# Mutating a nanobody against a KaiB domain-containing protein

The target, a KaiB domain-containing protein from the Patescibacteria group: METPAILTQVILFISKNSIYTEITLREFKTVILELEKSQPFKAEIIDINERPDLAEKYKIEATPTLIIGNKRFIGEPKAEDILRIVQSDTLSLPT

The starting nanobody, numbered sequentially along its chain: QVQLVESGGGLVQAGGSLRLSCAASGFTSDDYSVHWYRQAPGKEREWVAAIYSRFGSTHYADSVKGRFTISRDNAKNTVYLQMNSLKPEDTAVYYCNVWIFRIDPDVRDYWGQGTQVTVSA

A model of the two together, with the target as the first chain:
């Protein structure tokens, strides 16, 4: 539940039998590879069919759904769009 | 079978140094991260540092920044945590944690058994 303030929670909910899963994971990999350059995170990939309890806890009504910190992205991820939103709100103050 | 073996813990005086090792085996992914966590008696486990395999990015908790350095030796499949300027509050069991990214989702989170670090005043 609680993620330390400096460790961003990242959760991707999928259905692993979907014909789009490989594309989804490729876009997700792009997101996490760029995110790791700026901040620490802990990432999980959850198959809603194996963990229906977690799908219910997080109110997952469609797959894929990507949670990054307090942001939620529903539908097939587009890495460029996700990163634009996440990085505009993430402050690692260099000073 | 993924296996993680921590070593390098021990008793050290305040101001001293230790190097922890996490030797990893049993996986072939090029995309993973290695994290160090620590847990002091009566406290919650806290994140300490991470290193990411693809670009070698490193990150540190504020409480250890400037004193601890995480590094990786690819030839040995080993991650190190160099701990300098140790303080009594660094006393804890240190855990190695490996997260492996895989396209076919399965178990991706692996933990070592921990190694004790004790820093005397």
């Amino acid at each position: 539940m609680e993620t330390p303030a400096i460790l961003t929670q990242v959760i991707l909910f999928i259905s692993k039998n979907s014909i789009y899963t490989e594309i989804t994971l490729r876009e997700f990999k792009t997101v996490i590879l760029e995110l790791e350059k700026s901040q620490p995170f802990k990432a999980e990939i959850i198959d809603i069919n194996e963990r229906p309890d977690l799908a219910e806890k997080y109110k997952i009504e469609a797959t894929p759904t990507l949670i990054i910190g307090n942001k939620r992205f529903i539908g097939e991820p587009k890495a460029e769009d996700i990163l634009r939103i996440v990085q505009s709100d993430t402050l690692s103050l260099p000073t | 079978q993924v296996q993680l073996v921590e070593s390098g813990g021990g008793l050290v005086q305040a101001g001293g140094s230790l190097r922890l090792s996490c030797a990893a085996s049993g996986f072939t992914s090029d995309d993973y991260s290695v994290h160090w966590y620590r847990q002091a008696p009566g406290k919650e486990r806290e994140w300490v540092a991470a290193i990411y395999s693809r670009f070698g990015s490193t990150h540190y908790a504020d409480s250890v920044k400037g004193r601890f350095t995480i590094s990786r030796d690819n030839a040995k499949n080993t991650v190190y945590l160099q701990m300098n300027s140790l303080k009594p509050e660094d006393t804890a069991v240190y855990y190695c944690n490996v997260w492996i990214f895989r396209i076919d989702p399965d178990v991706r989170d692996y933990w070592g058994q921990g190694t004790q670090v004790t820093v005397s005043a």

All structures and binding effects below, however plausible, were computed rather than measured.

## Y52P + S57R + N97L

Computed binding went down with Y52P + S57R + N97L, and no reliable complex emerged. In CDR2, Y52 had rested against target E36 and F41 and hydrogen-bonded to the F41 backbone, a bond proline cannot supply. S57 had only grazed target E36 and K37, as CDR3's N97 had target K42. Losing tyrosine was a plausible cause, but the mutations could not be separated.

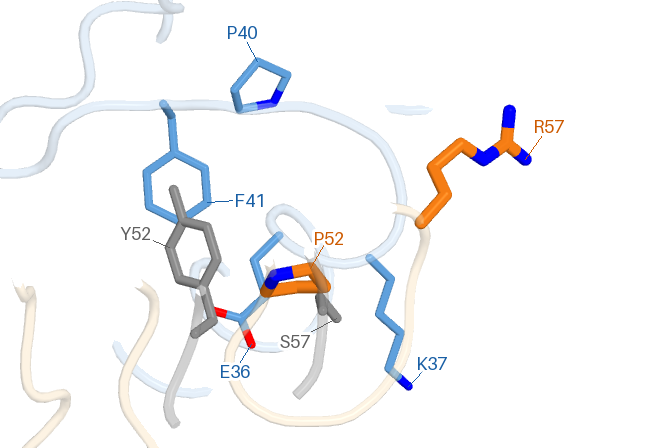
Y52P + S57R near target E36, K37, P40 and F41, with old side chains gray, new ones orange and target residues blue. In every panel, a dashed line is a polar contact in that particular model; the text counts only contacts that most of the models share.

## R102K

R102K left computed binding about level. This CDR3 arginine had merely brushed target L25, and lysine found no lasting partner. The position seemed peripheral enough to accept another positive side chain.

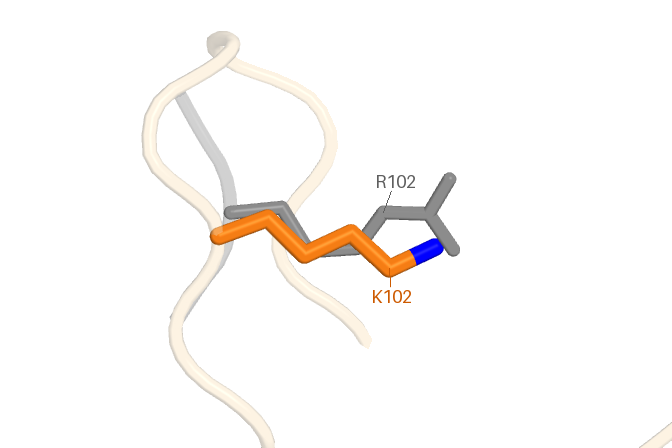
R102K, with no target residue close enough to draw.

## Y52L

On its own, Y52L sent computed binding down and left the binding mode uncertain. Leucine is hydrophobic but lacks both the flat ring that met target E36 and F41 and the hydroxyl that reached the F41 backbone. Either loss could have mattered.

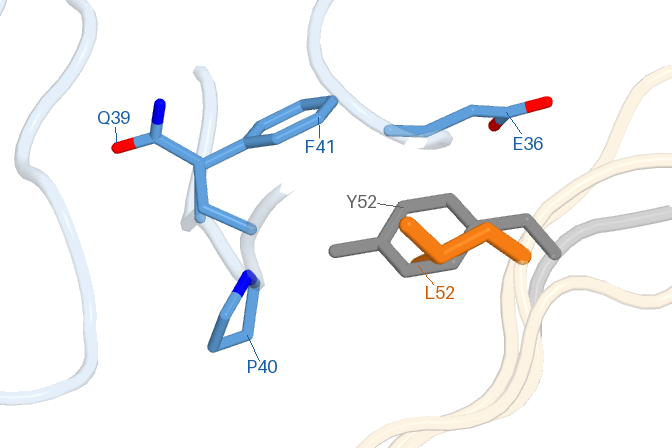
Y52L laid onto the earlier pose, beside target E36, Q39, P40 and F41.

## F55E + N97Y + R108F

With F55E + N97Y + R108F, computed binding went down and the complex could not be placed reliably. F55 in CDR2 had lain against target K37, while N97 and R108 in CDR3 had contributed little contact. Glutamate might pair with that lysine but might also be repelled by target E36; its individual effect remained unknown.

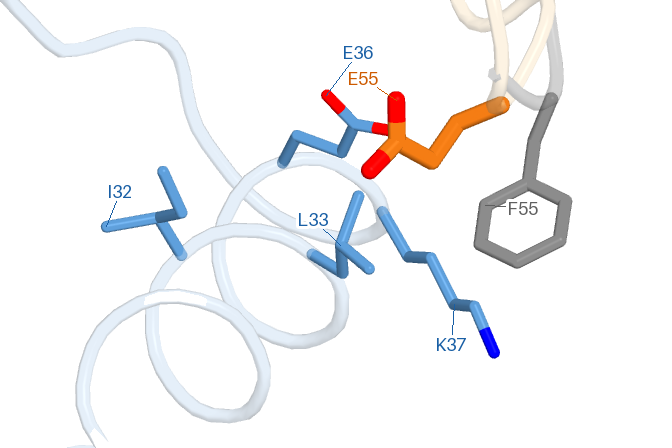
F55E laid onto the earlier pose, near target I32, L33, E36 and K37.

## W99Y

Computed binding held steady after W99Y. The CDR3 tryptophan had touched target I32 and A43 and hydrogen-bonded to the A43 backbone. Tyrosine traded I32 for K42 but kept the bond, while binder D31 lost its packing against target K29. Retaining a hydrogen-bond donor may have made the exchange tolerable.

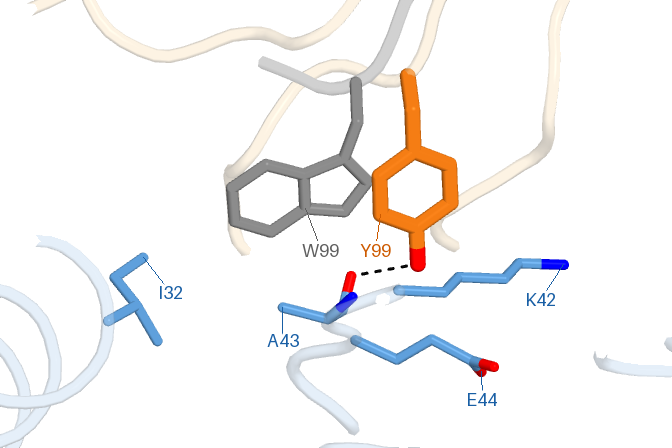
W99Y among target I32, K42, A43 and E44.

## H59Q

H59Q brought computed binding down, with no dependable placement of the nanobody. H59 in CDR2 had hydrogen-bonded to the backbone of target E36 and lain along S38, Q39 and P40. Glutamine can also donate hydrogen bonds, so the ring's shape and rigidity probably mattered.

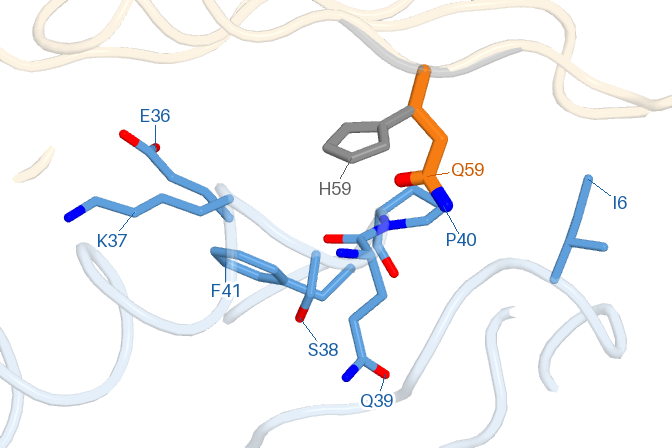
H59Q laid onto the earlier pose, near target I6 and E36 through F41.

## D31E

Lengthening a CDR1 acid through D31E made no appreciable difference to computed binding. Glutamate preserved aspartate's packing and salt bridge with target K29, and binder W99 gained contact with target K42. The flexible K29 side chain could apparently accommodate either length.

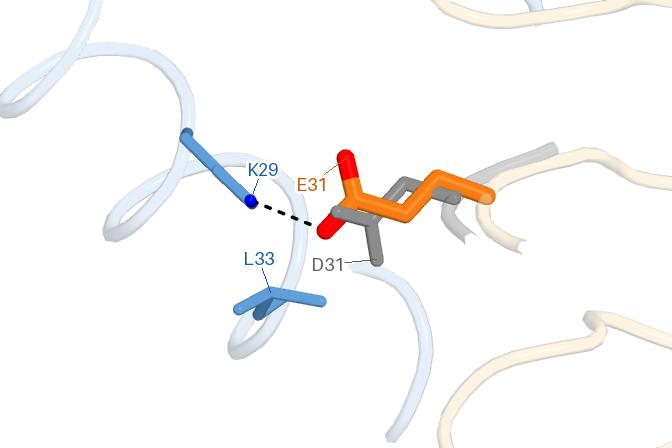
D31E beside target K29 and L33.

## Y52V

Computed binding went down with Y52V, which yielded no trustworthy complex. Short, branched valine could not reproduce tyrosine's bond to the target F41 backbone and probably covered less of E36 and F41. As with leucine, hydrophobicity alone seemed insufficient.

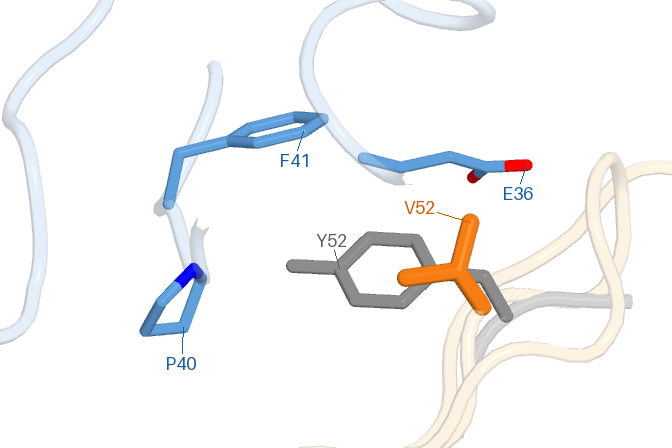
Y52V laid onto the earlier pose, near target E36, P40 and F41.

## F101Q

F101Q drove computed binding sharply up, and this variant became the running best. The CDR3 phenylalanine had contacted target F28, K29, I32 and I45. Glutamine instead settled against target A43 and hydrogen-bonded to its backbone.

Elsewhere, binder H35 and W99 gained contact with target K42 and framework Y37 hydrogen-bonded to it, although Y52 lost its packing against target F41. The new polar bonds and the closer fit around K42 may have outweighed the lost hydrophobic contact.

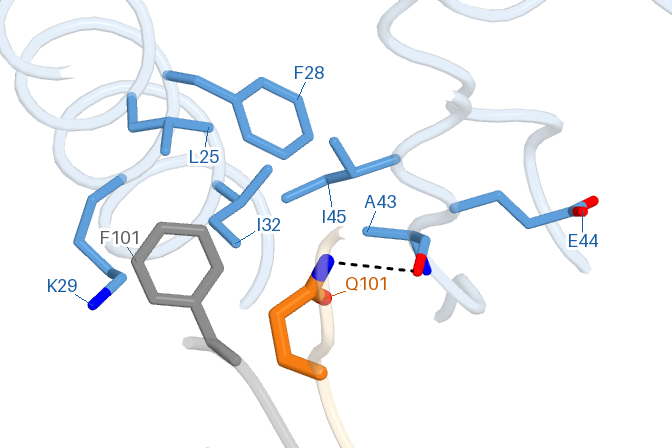
F101Q near target F28, K29, I32, A43 and I45.

## H35E

H35E pushed computed binding far down, leaving the complex unresolved. H35 in CDR1 had been lying against target K42. An acid beside a lysine looks attractive, but burying a charge is costly without good salt-bridge geometry, which may explain the drop.

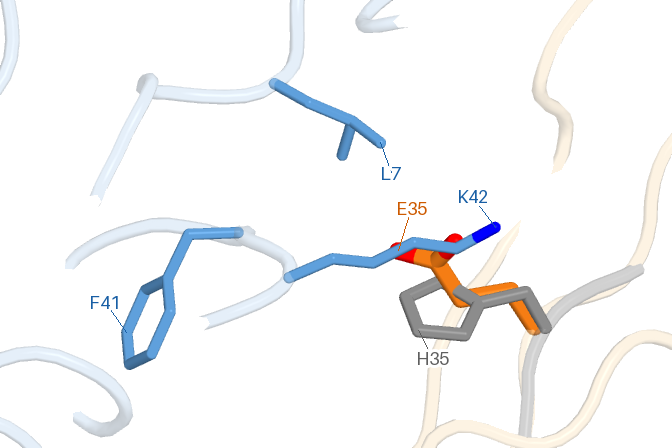
H35E laid onto the earlier pose, beside target L7, F41 and K42.

## W99N

Computed binding was essentially unchanged by W99N. Asparagine gave up tryptophan's packing against target A43 and E44 but retained the K42 contact and the A43 backbone bond. Binder H35, Y37 and Y52 gained contacts with target L7, P4 and F41, respectively, while R108 lost a bond to the target I45 backbone. Bulk at position 99 appeared dispensable, and the running best kept its tryptophan.

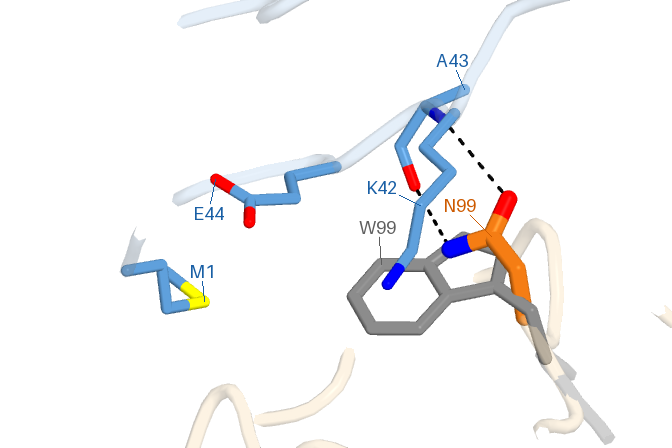
W99N near target M1, K42, A43 and E44.

## D31G + Y52H + F55L

Computed binding went steeply down with D31G + Y52H + F55L, and no convincing arrangement was found. Glycine removed the charge that had paired with target K29, histidine shortened the side chain that had reached the target F41 backbone, and leucine replaced a ring resting on target L33. Any of these could have contributed.

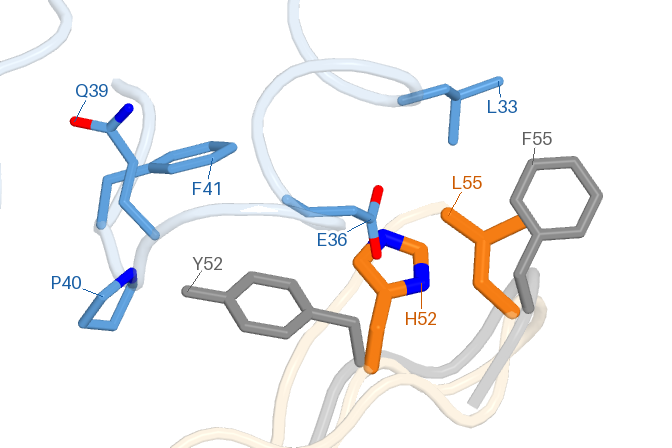
Y52H + F55L laid onto the earlier pose, near target L33, E36, P40 and F41.

## F55A + S57A + W99G

Trimming side chains through F55A + S57A + W99G took computed binding a long way down and shifted the nanobody. A55 lost target L33, A57 came against target E36, and G99 only skimmed target K42, without the A43 backbone bond.

Binder H35 and Y37 also let go of target K42. New hydrogen bonds from binder S53 to target E36 and from H59 to the target Q39 backbone apparently could not compensate.

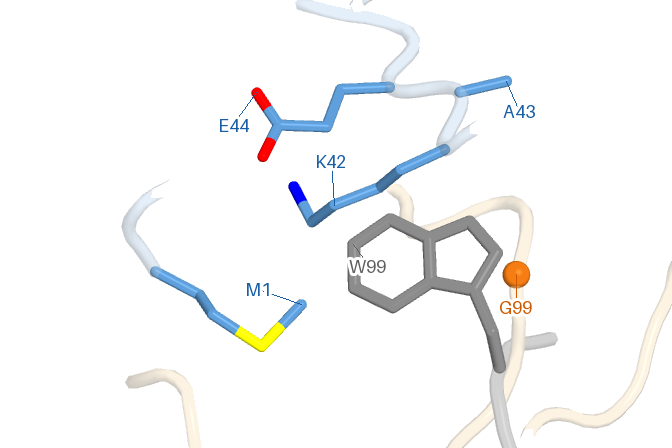
W99G near target M1, K42, A43 and E44.

## F55I

Computed binding went up with F55I, which joined F101Q in the running best. Phenylalanine had been touching target L33, whereas isoleucine lay against E36 and K37 on the same helix. Its compact, branched shape may have suited the aliphatic stems of those charged residues.

Part of the gain may have arisen in CDR3, where D104 formed a backbone-to-backbone bond with target I45, a contact with I46 and a salt bridge with R51.

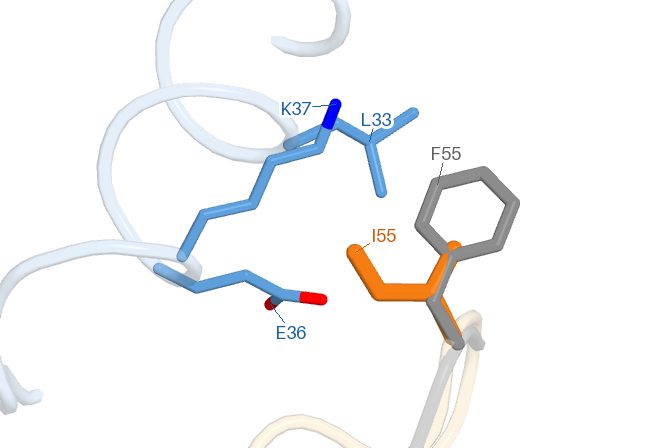
F55I beside target L33, E36 and K37.

## N97Q + W99N + Q101F

N97Q + W99N + Q101F moved computed binding up again and became the running best. Q97 lost asparagine's hydrogen bond to target K42. N99 shed tryptophan's packing against target M1, A43 and E44 but kept the K42 contact and A43 backbone bond. The restored F101 nestled against target I32, F41 and A43, whereas glutamine had by then been touching I45.

Binder H35, Y52 and I55 gained contacts with target L7, F41 and L33, respectively. The D31 salt bridge to target K29 disappeared, as did the H35 and Y37 contacts with target K42. A smaller residue at 99 may have let phenylalanine sit differently than before, although no variant isolated that effect.

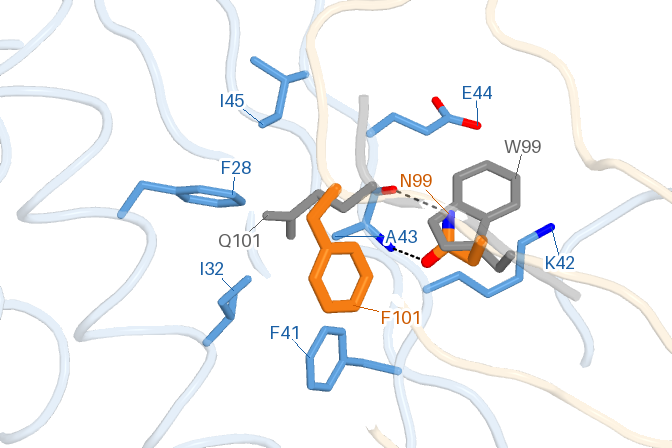
Q101F + W99N among target F28, I32, F41, K42, A43 and I45.

## Y52F + I100W + D104Y

Computed binding went far down after Y52F + I100W + D104Y. F52 lay against target E36, P40 and F41 but lacked the hydroxyl for the F41 backbone bond. In CDR3, W100 and Y104 remained marginal contacts, like their predecessors, near target A43 and I45. Binder V107 lost target L54, and D109 moved away from the like-charged target E44. The missing hydroxyl fitted the earlier losses at position 52, though the other mutations may have shared responsibility.

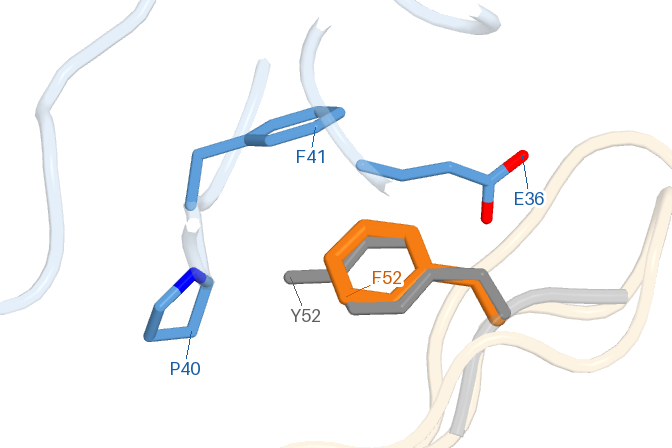
Y52F beside target E36, P40 and F41.

## N99I

The single mutation N99I sent computed binding sharply down, and the nanobody's placement became unclear. Asparagine had touched target K42 and bonded to the A43 backbone. Isoleucine is similar in size but has no side-chain donor. Since tryptophan, tyrosine and asparagine had all made that bond, its loss was the likeliest explanation.

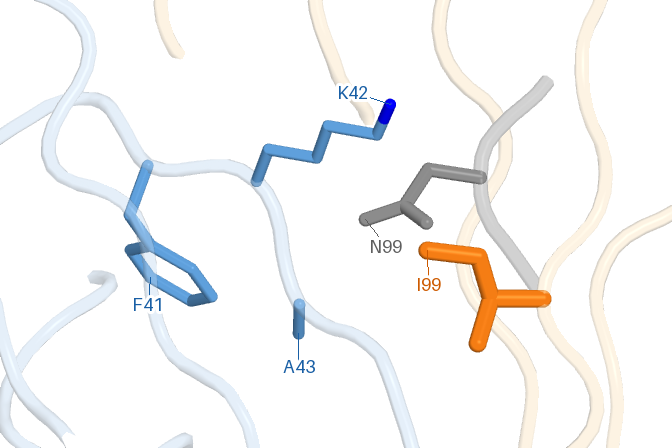
N99I near target F41, K42 and A43.

## Y52I + S57I + D106T

With Y52I + S57I + D106T, computed binding again went down heavily and no credible complex formed. The isoleucines removed the hydroxyls with which Y52 had bonded to the target F41 backbone and S57 to the side chain and backbone of target E36. D106 in CDR3 had only skirted target R51. The CDR2 losses seemed the more probable cause, but were not separated.

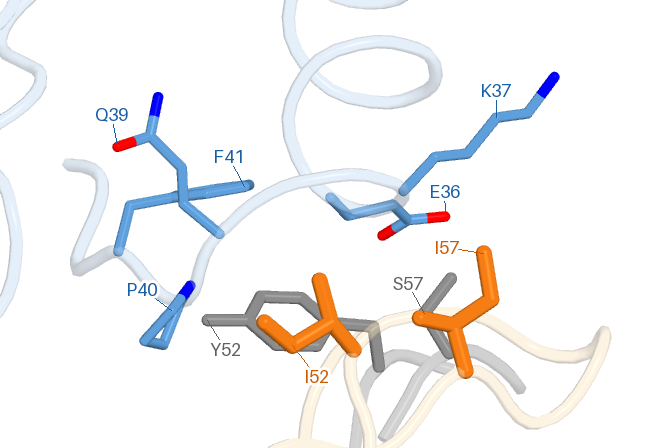
Y52I + S57I near target E36, K37, Q39, P40 and F41.

## The final design and the target's preferences

The best design overall carried F55I + N97Q + W99N, with position 101 back at phenylalanine. Its modelled interface was confident, and its computed binding was far above that of the starting nanobody.

Final sequence: QVQLVESGGGLVQAGGSLRLSCAASGFTSDDYSVHWYRQAPGKEREWVAAIYSRIGSTHYADSVKGRFTISRDNAKNTVYLQMNSLKPEDTAVYYCQVNIFRIDPDVRDYWGQGTQVTVSA

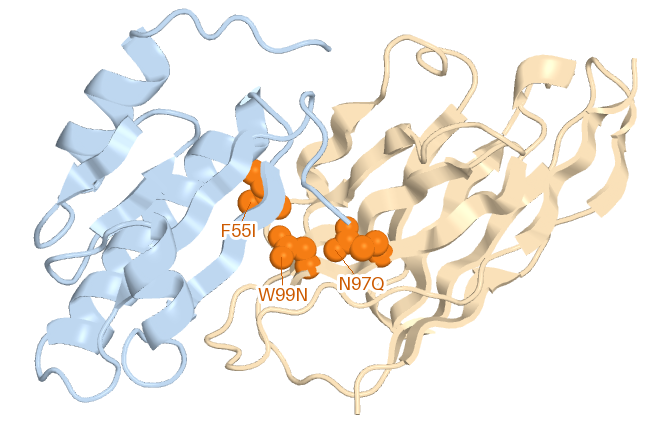
The final complex, with the target pale blue, the binder pale orange and side chains that differ from the start as orange spheres.

The predictions favored a binder that satisfied the target's backbone from E36 to A43. That meant tyrosine at binder position 52 for target F41, histidine at 59 for target E36, and a hydrogen-bond donor, large or small, at 99 for target A43. Binder S57 added further bonds to target E36.

Around these anchors, the models favored isoleucine at 55 against the target helix bearing L33, E36 and K37. Position 101 depended on context, with glutamine preferred beside W99 and phenylalanine accepted beside Q97 and N99. Framework W47 against target I6, L7 and P40, and CDR3 I103 and V107 around target I45 and I46, extended the final interface but were never varied.

Conservative mutations at binder positions 31 and 102 offered no predicted gain. The predictions argued against aliphatic residues at 52, isoleucine at 99, glutamine at 59 and glutamate at 35, even with target K42 close by.